# Minibinder substitutions against ribonuclease H

The target is ribonuclease H from Gammaproteobacteria.

Target sequence: MSYSIYVDGAAPNNQHGCTRGGIGLVVMDEDNEIVHEESFTINRKTDNAELELLALIETLEYAEDEDVIYSDSDYCVKGFNIWMDDWKDRGWRRTDKKPVKNRQLWQQVDELSSRKYVEVFKVKAHSGIEGNERADLLAVEAATE

Starting binder: GVEEQREKLKEYLRKFKEEGVKEYREEVADNPGNADSIRSRRKSEWDSMMDAMDPLAAKKYPDLSDEILEEELEDAAEEMKEEMEN

Folding the sequences together gives this model.
């Protein structure tokens, strides 16, 4: 049985960084019914890119083989599907020898994804896709409590 | 050569920017009351994407020095953010 899992991260005031963010996770079955929801509050200085990546990590921990993950974050989708191989080849460092941003989180993504077969696809934000809109709502609510 | 690879990198980043600006404008059009928060979120994500591309760009354009690569990625990050202010 294969599930579709929608993830989102939200920050209330992300232009200046924020000290409270939210993560939403929505699991839908093959009949497009929601069978599981989770939300998480992140109480520390953070930003949208980090929150989206934390959402991906929580989802990878939940997911099983053959599950499909949908994210509206180009950063997460391209990092997972394209960039991570090159980061690993270079020891997770930029040309100036500093770590790539969010290196420790990406290393968690690498470890989790090495244990199971899951796919990560892009979904367009705010476009009427039920799972994505529900995950966004959960993330915003978690960030604003 | 350096000049040729620099132009290829600029073209690649320009296409990346165009896709991002299009998505930003579409999201704002669909959610006009939230333009400031959408712009802030996408600026943060764009900065993270340019940082993430550094190792890939170095592999893809080996004739470019580290300094040229960093300059082009920083320029692309600033150009994208300027486009979102319009």
């Amino acid at each position: 049985m294969s599930y579709s899992i929608y993830v989102d991260g939200a920050a209330p005031n992300n232009q200046h960084g924020c000290t409270r963010g939210g993560i939403g996770l929505v699991v839908m079955d093959e009949d497009n019914e929601i069978v599981h929801e989770e939300s998480f509050t992140i109480n520390r200085k953070t930003d949208n890119a980090e929150l989206e990546l934390l959402a991906l990590i929580e989802t990878l921990e939940y997911a099983e083989d053959e599950d499909v993950i949908y994210s509206d974050s180009d950063y997460c989708v391209k990092g997972f599907n394209i960039w991570m191989d090159d980061w690993k080849d270079r020891g997770w460092r930029r040309t100036d020898k500093k770590p790539v941003k969010n290196r420790q989180l990406w290393q968690q993504v690498d470890e989790l994804s090495s244990r199971k077969y899951v796919e990560v696809f892009k979904v367009k934000a705010h476009s009427g896709i039920e799972g994505n809109e529900r995950a966004d709502l959960l993330a915003v609510e978690a960030a604003t409590e | 050569g350096v000049e040729e690879q620099r132009e290829k990198l600029k073209e690649y980043l320009r296409k990346f920017k165009e896709e991002g600006v299009k998505e930003y404008r579409e999201e704002v059009a669909d959610n006009p009351g939230n333009a400031d928060s959408i712009r802030s979120r996408r600026k943060s994500e764009w900065d993270s994407m340019m940082d993430a591309m550094d190792p890939l760009a170095a592999k893809k354009y080996p004739d470019l020095s580290d300094e040229i690569l960093e300059e082009e990625l920083e320029d692309a990050a600033e150009e994208m953010k300027e486009e979102m202010e319009n």

All structures and binding effects here are computed, and none has been tested by experiment.

## The target's loops and tryptophans

What does D51L do to the starting binder, our first template? Asp51, in binder helix 2, forms a salt bridge with target Arg94 and a hydrogen bond to the target's Lys101 backbone.

Prediction: The variant binds worse and is set aside. It cannot be placed reliably on the target, plausibly because leucine can make neither polar interaction.

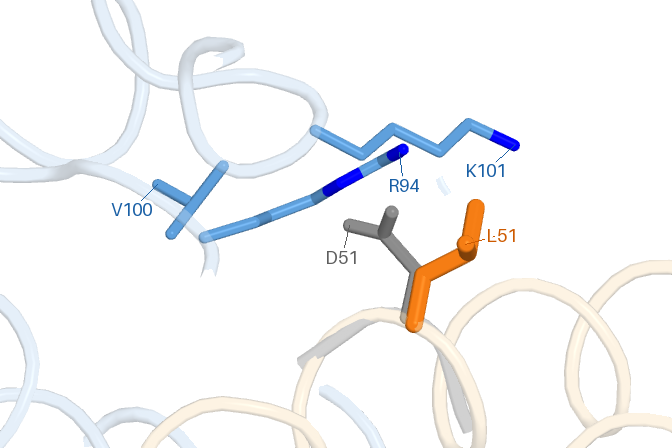
D51L, with the old side chain gray, the new one orange, and target Arg94, Val100 and Lys101 blue. In every panel, a dashed line is a polar contact in that particular model; only those that persist from model to model count as bonds in the text.

How does D30R fare? Asp30, in binder helix 1, only grazes target His126.

Prediction: It binds better and becomes the template. Arg30 hydrogen-bonds to the backbone of target Ala125 and His126 and rests against Ser127, although binder Glu26 loses its salt bridge to target Lys124. Either the longer reach or the removal of negative charge may help.

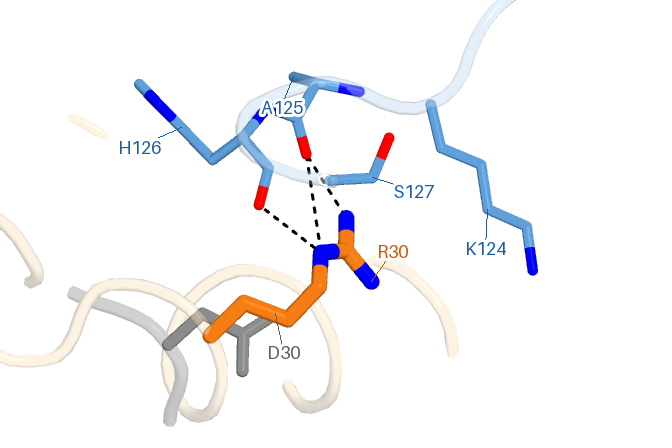
D30R beside target Lys124, Ala125, His126 and Ser127.

What follows from A52S? Ala52, in binder helix 2, lies against target Trp83 and Trp87, and its backbone hydrogen-bonds to the latter.

Prediction: Binding is about the same, so alanine stays. Serine keeps these contacts, probably because it is small enough for the same space.

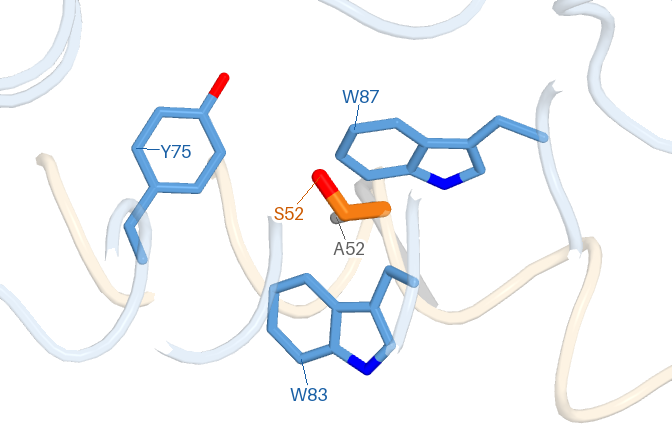
A52S with target Tyr75, Trp83 and Trp87.

What is the effect of D66A? Asp66, in binder helix 3, touches target Thr95.

Prediction: The variant is superior by the score and is carried forward. Alanine touches Thr95 too, so the contacts do not explain the gain. Shedding a negative charge in the vicinity of target Asp96 is one possibility.

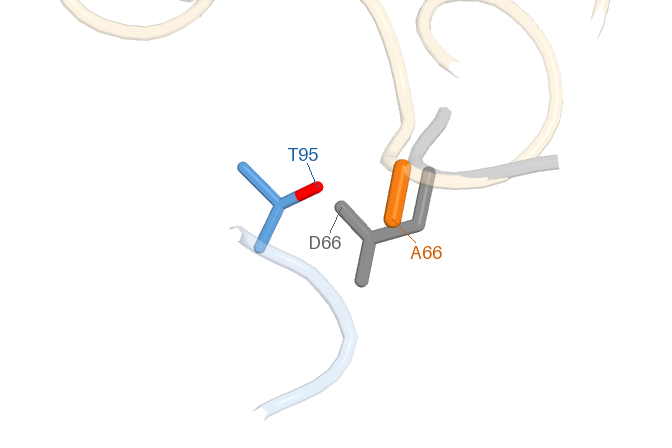
D66A next to target Thr95.

## Helix 2 along the aromatic patch

What happens with P55W? Binder Pro55 sits against target Trp87 and Arg90.

Prediction: It binds worse, and proline is retained. Tryptophan contacts target Arg90, Arg94 and Thr95 and hydrogen-bonds to the Arg93 backbone, but leaves Trp87. Proline's compact fit against that ring may be worth more than the added contacts.

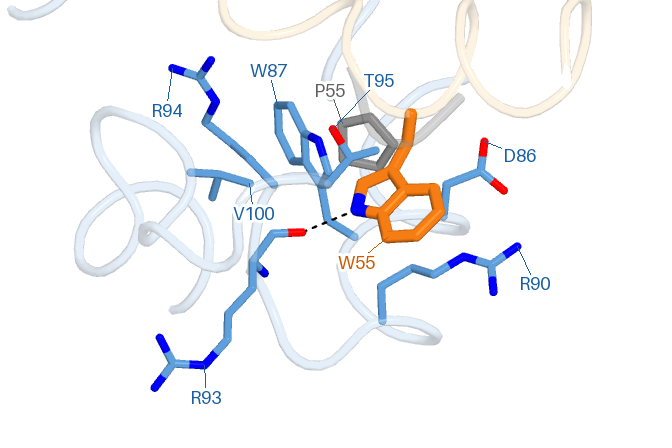
P55W among target Trp87, Arg90, Arg93, Arg94 and Thr95.

How does S48D compare? Binder Ser48 leans on target Tyr75 and hydrogen-bonds to target Lys101.

Prediction: The variant binds far worse and is dropped. Its position on the target is uncertain. Despite the nearby lysine, a carboxylate may be too large, or too costly to strip of water, in this aromatic setting.

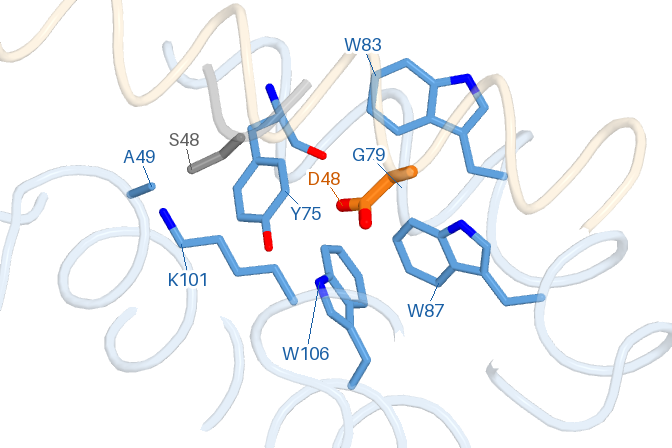
S48D laid onto the template's pose, near target Tyr75, Trp83, Trp87 and Lys101.

What does L56M change? Binder Leu56 makes only glancing contact with target Trp83 and Asp86.

Prediction: It binds better, giving a new template. Methionine settles against both residues, probably because its flexible, unbranched chain reaches farther than leucine.

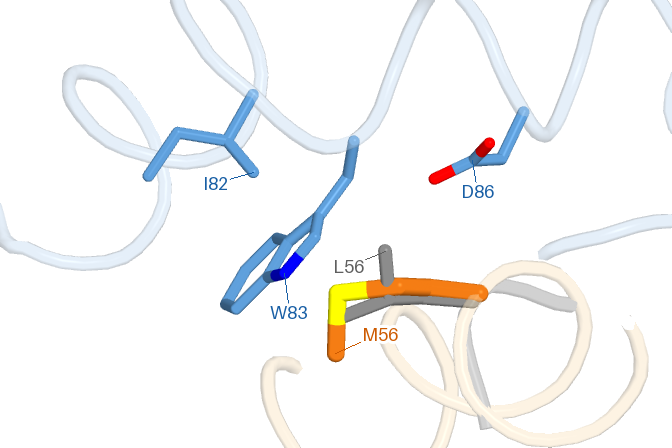
L56M with target Ile82, Trp83 and Asp86.

## Flanking loops and outer surfaces

What comes of R42Y/M84I? Arg42, in binder helix 2, brushes target Asp74, while Met84, in binder helix 3, has no lasting target contact.

Prediction: The pair is superior by the score, and both substitutions join the template. Neither new residue steadily touches the target, and binder Glu27 loses a hydrogen bond to target His126. The contacts leave the gain unexplained, and neither substitution can be credited alone.

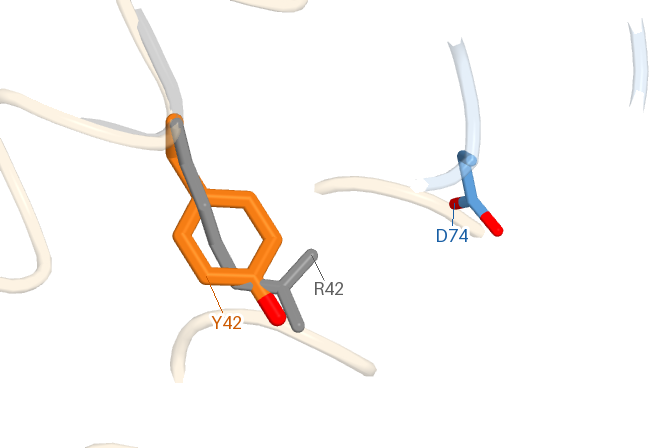
R42Y near target Asp74.

How does D51W/D54S perform? Binder Asp51 links target Arg94 and Lys101. Binder Asp54, also in helix 2, touches target Arg94 and hydrogen-bonds to target Thr95.

Prediction: The variant binds worse, so both aspartates remain. Trp51 lies against target Arg94 and Asp96, while Ser54 preserves the Thr95 hydrogen bonds. Losing the salt bridge and the Lys101 bond is a likely cause, consistent with D51L, though the two substitutions are not separated here.

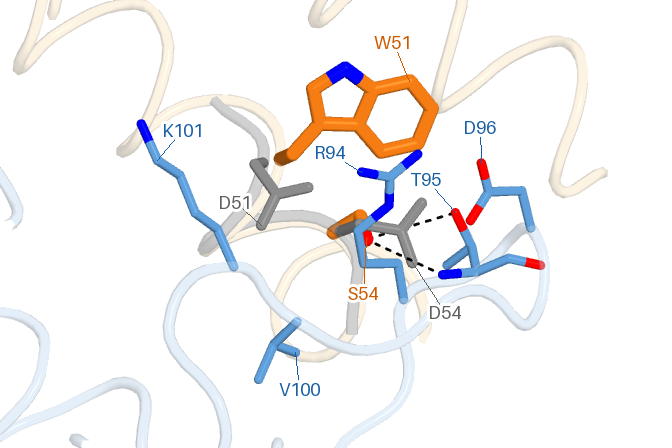
D51W/D54S with target Arg94, Thr95, Asp96 and Lys101.

What about R30N/A76K? Binder Arg30 engages the target loop from Ala125 to Ser127, whereas Ala76, in binder helix 3, has no regular target partner.

Prediction: Binding is comparable, and the template stands. Asn30 only skims target His126 and Lys76 stays out of contact, but binder Glu26 and Glu27 regain their bonds to target Lys124 and His126. These may compensate, or simply lacking aspartate at position 30 may be what counts.

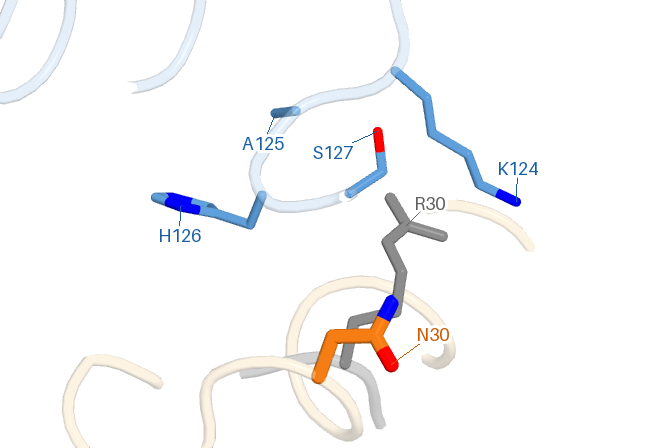
R30N beside target Lys124, Ala125, His126 and Ser127.

What does the charge reversal K8E do? Lys8, in binder helix 1, makes no sustained target contact.

Prediction: The variant is about level by the score and is not adopted. Glu8 also lacks a target partner, which may explain the tolerance. Elsewhere, binder Lys43 and Ser44 gain contacts with target Gln15 and Asn48, without evident benefit.

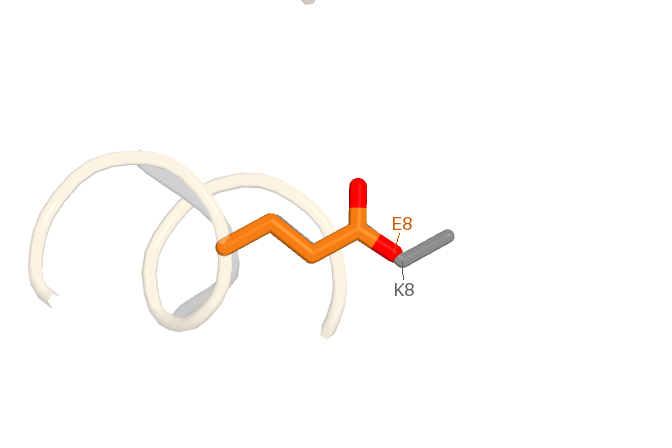
K8E, with no target residue close enough to draw.

How does D75N affect the design? Asp75, in binder helix 3, does not consistently meet the target.

Prediction: Binding is essentially unchanged, and Asp75 stays. Asparagine is likewise off the interface, so charge here probably matters little.

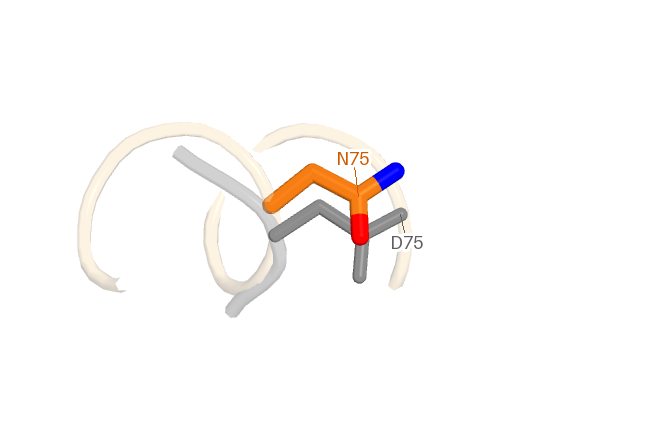
D75N, with no target residue within drawing range.

Where does A66G rank? Binder Ala66 rests on target Thr95.

Prediction: It roughly ties with the template, which keeps alanine. Glycine scarcely reaches Thr95, suggesting that D66A helps by removing aspartate more than through alanine's own contact.

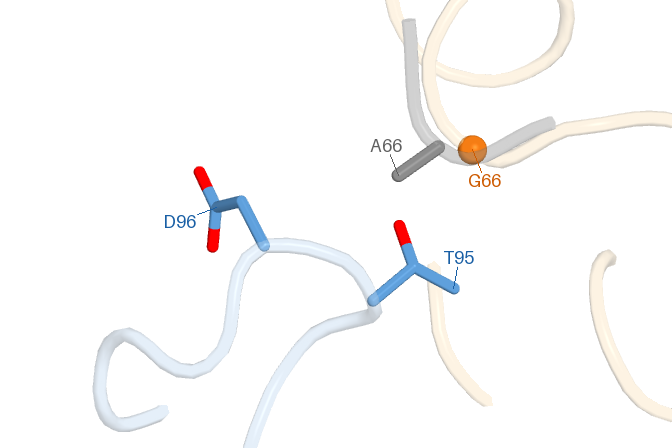
A66G near target Thr95 and Asp96.

## Around the target's acidic residues

What results from E45S? Glu45, in binder helix 2, contacts target Ala49 and hydrogen-bonds to target Ser73 and the Asp74 backbone, while lying near the like charge of target Glu52.

Prediction: The variant is inferior by the score and is discarded. Serine makes only faint contact with target Tyr75, and binder Ser44 loses its bond to the target's Ala49 backbone. Glutamate's reach and hydrogen bonds apparently outweigh the repulsion.

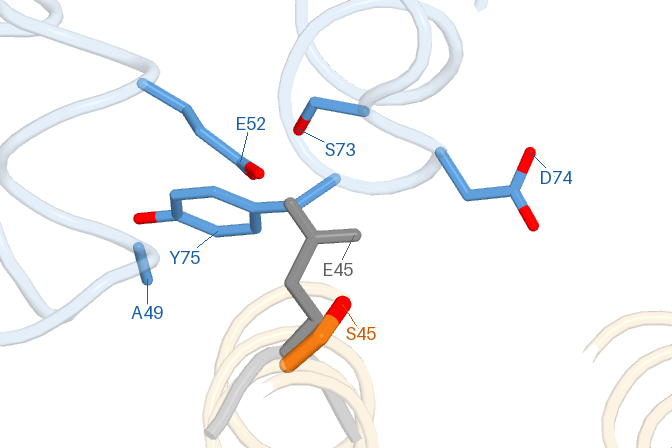
E45S with target Ala49, Glu52, Ser73, Asp74 and Tyr75.

What does E70R bring? Glu70, in binder helix 3, sits near the similarly charged target Asp96.

Prediction: Binding is much the same, and glutamate is kept. Arg70 forms a salt bridge with Asp96 but approaches target Arg94, perhaps trading one repulsion for another.

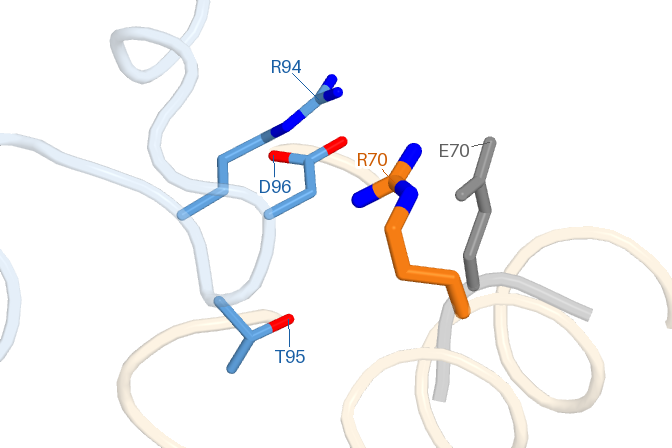
E70R beside target Arg94, Thr95 and Asp96.

How does M56N turn out? Binder Met56 lies against target Trp83 and Asp86.

Prediction: It binds far worse, so methionine stays. Asparagine holds no steady target contact, and binder Glu45, Ala52 and Asp54 each lose a hydrogen bond to the target. A nonpolar side chain here may help seat all of helix 2.

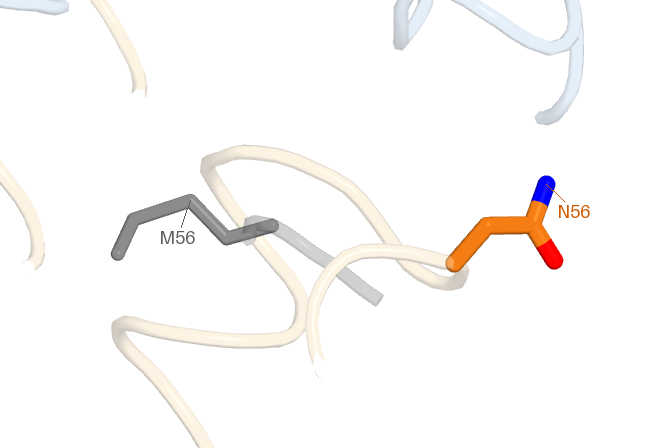
M56N, with the template laid onto the variant's pose and no target residue near enough to draw.

## The whole interface

The best design carries D30R/R42Y/L56M/D66A/M84I and is predicted to bind far better than the start, with a confidently modeled interface.

Final binder: GVEEQREKLKEYLRKFKEEGVKEYREEVARNPGNADSIRSRYKSEWDSMMDAMDPMAAKKYPDLSAEILEEELEDAAEEMKEEIEN

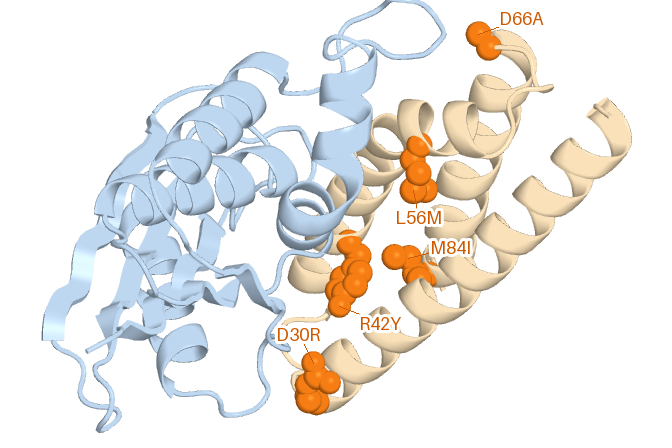
The final complex, with the target pale blue, the binder pale orange and side chains that differ from the start as orange spheres.

The predictions favor an interface carried by binder helix 2. Against the target's Tyr75, Trp83 and Trp87, they prefer small residues at binder positions 48 and 52, compact proline at 55 and flexible, nonpolar methionine at 56. Binder Met49 and Met53 also cover this patch but are never varied. On either side, binder Glu45 and Asp51 supply carboxylates that bond to the target backbone, with Asp51 also pairing with target Arg94.

At the edges, the predictions favor replacing aspartate at binder positions 30 and 66: arginine suits the first, and alanine or glycine the second. Charge changes at 8, 70 and 75 make little difference. They disfavor a short side chain at 45, an acid at 48, hydrophobic replacements at 51, a bulky ring at 55 and a short polar residue at 56.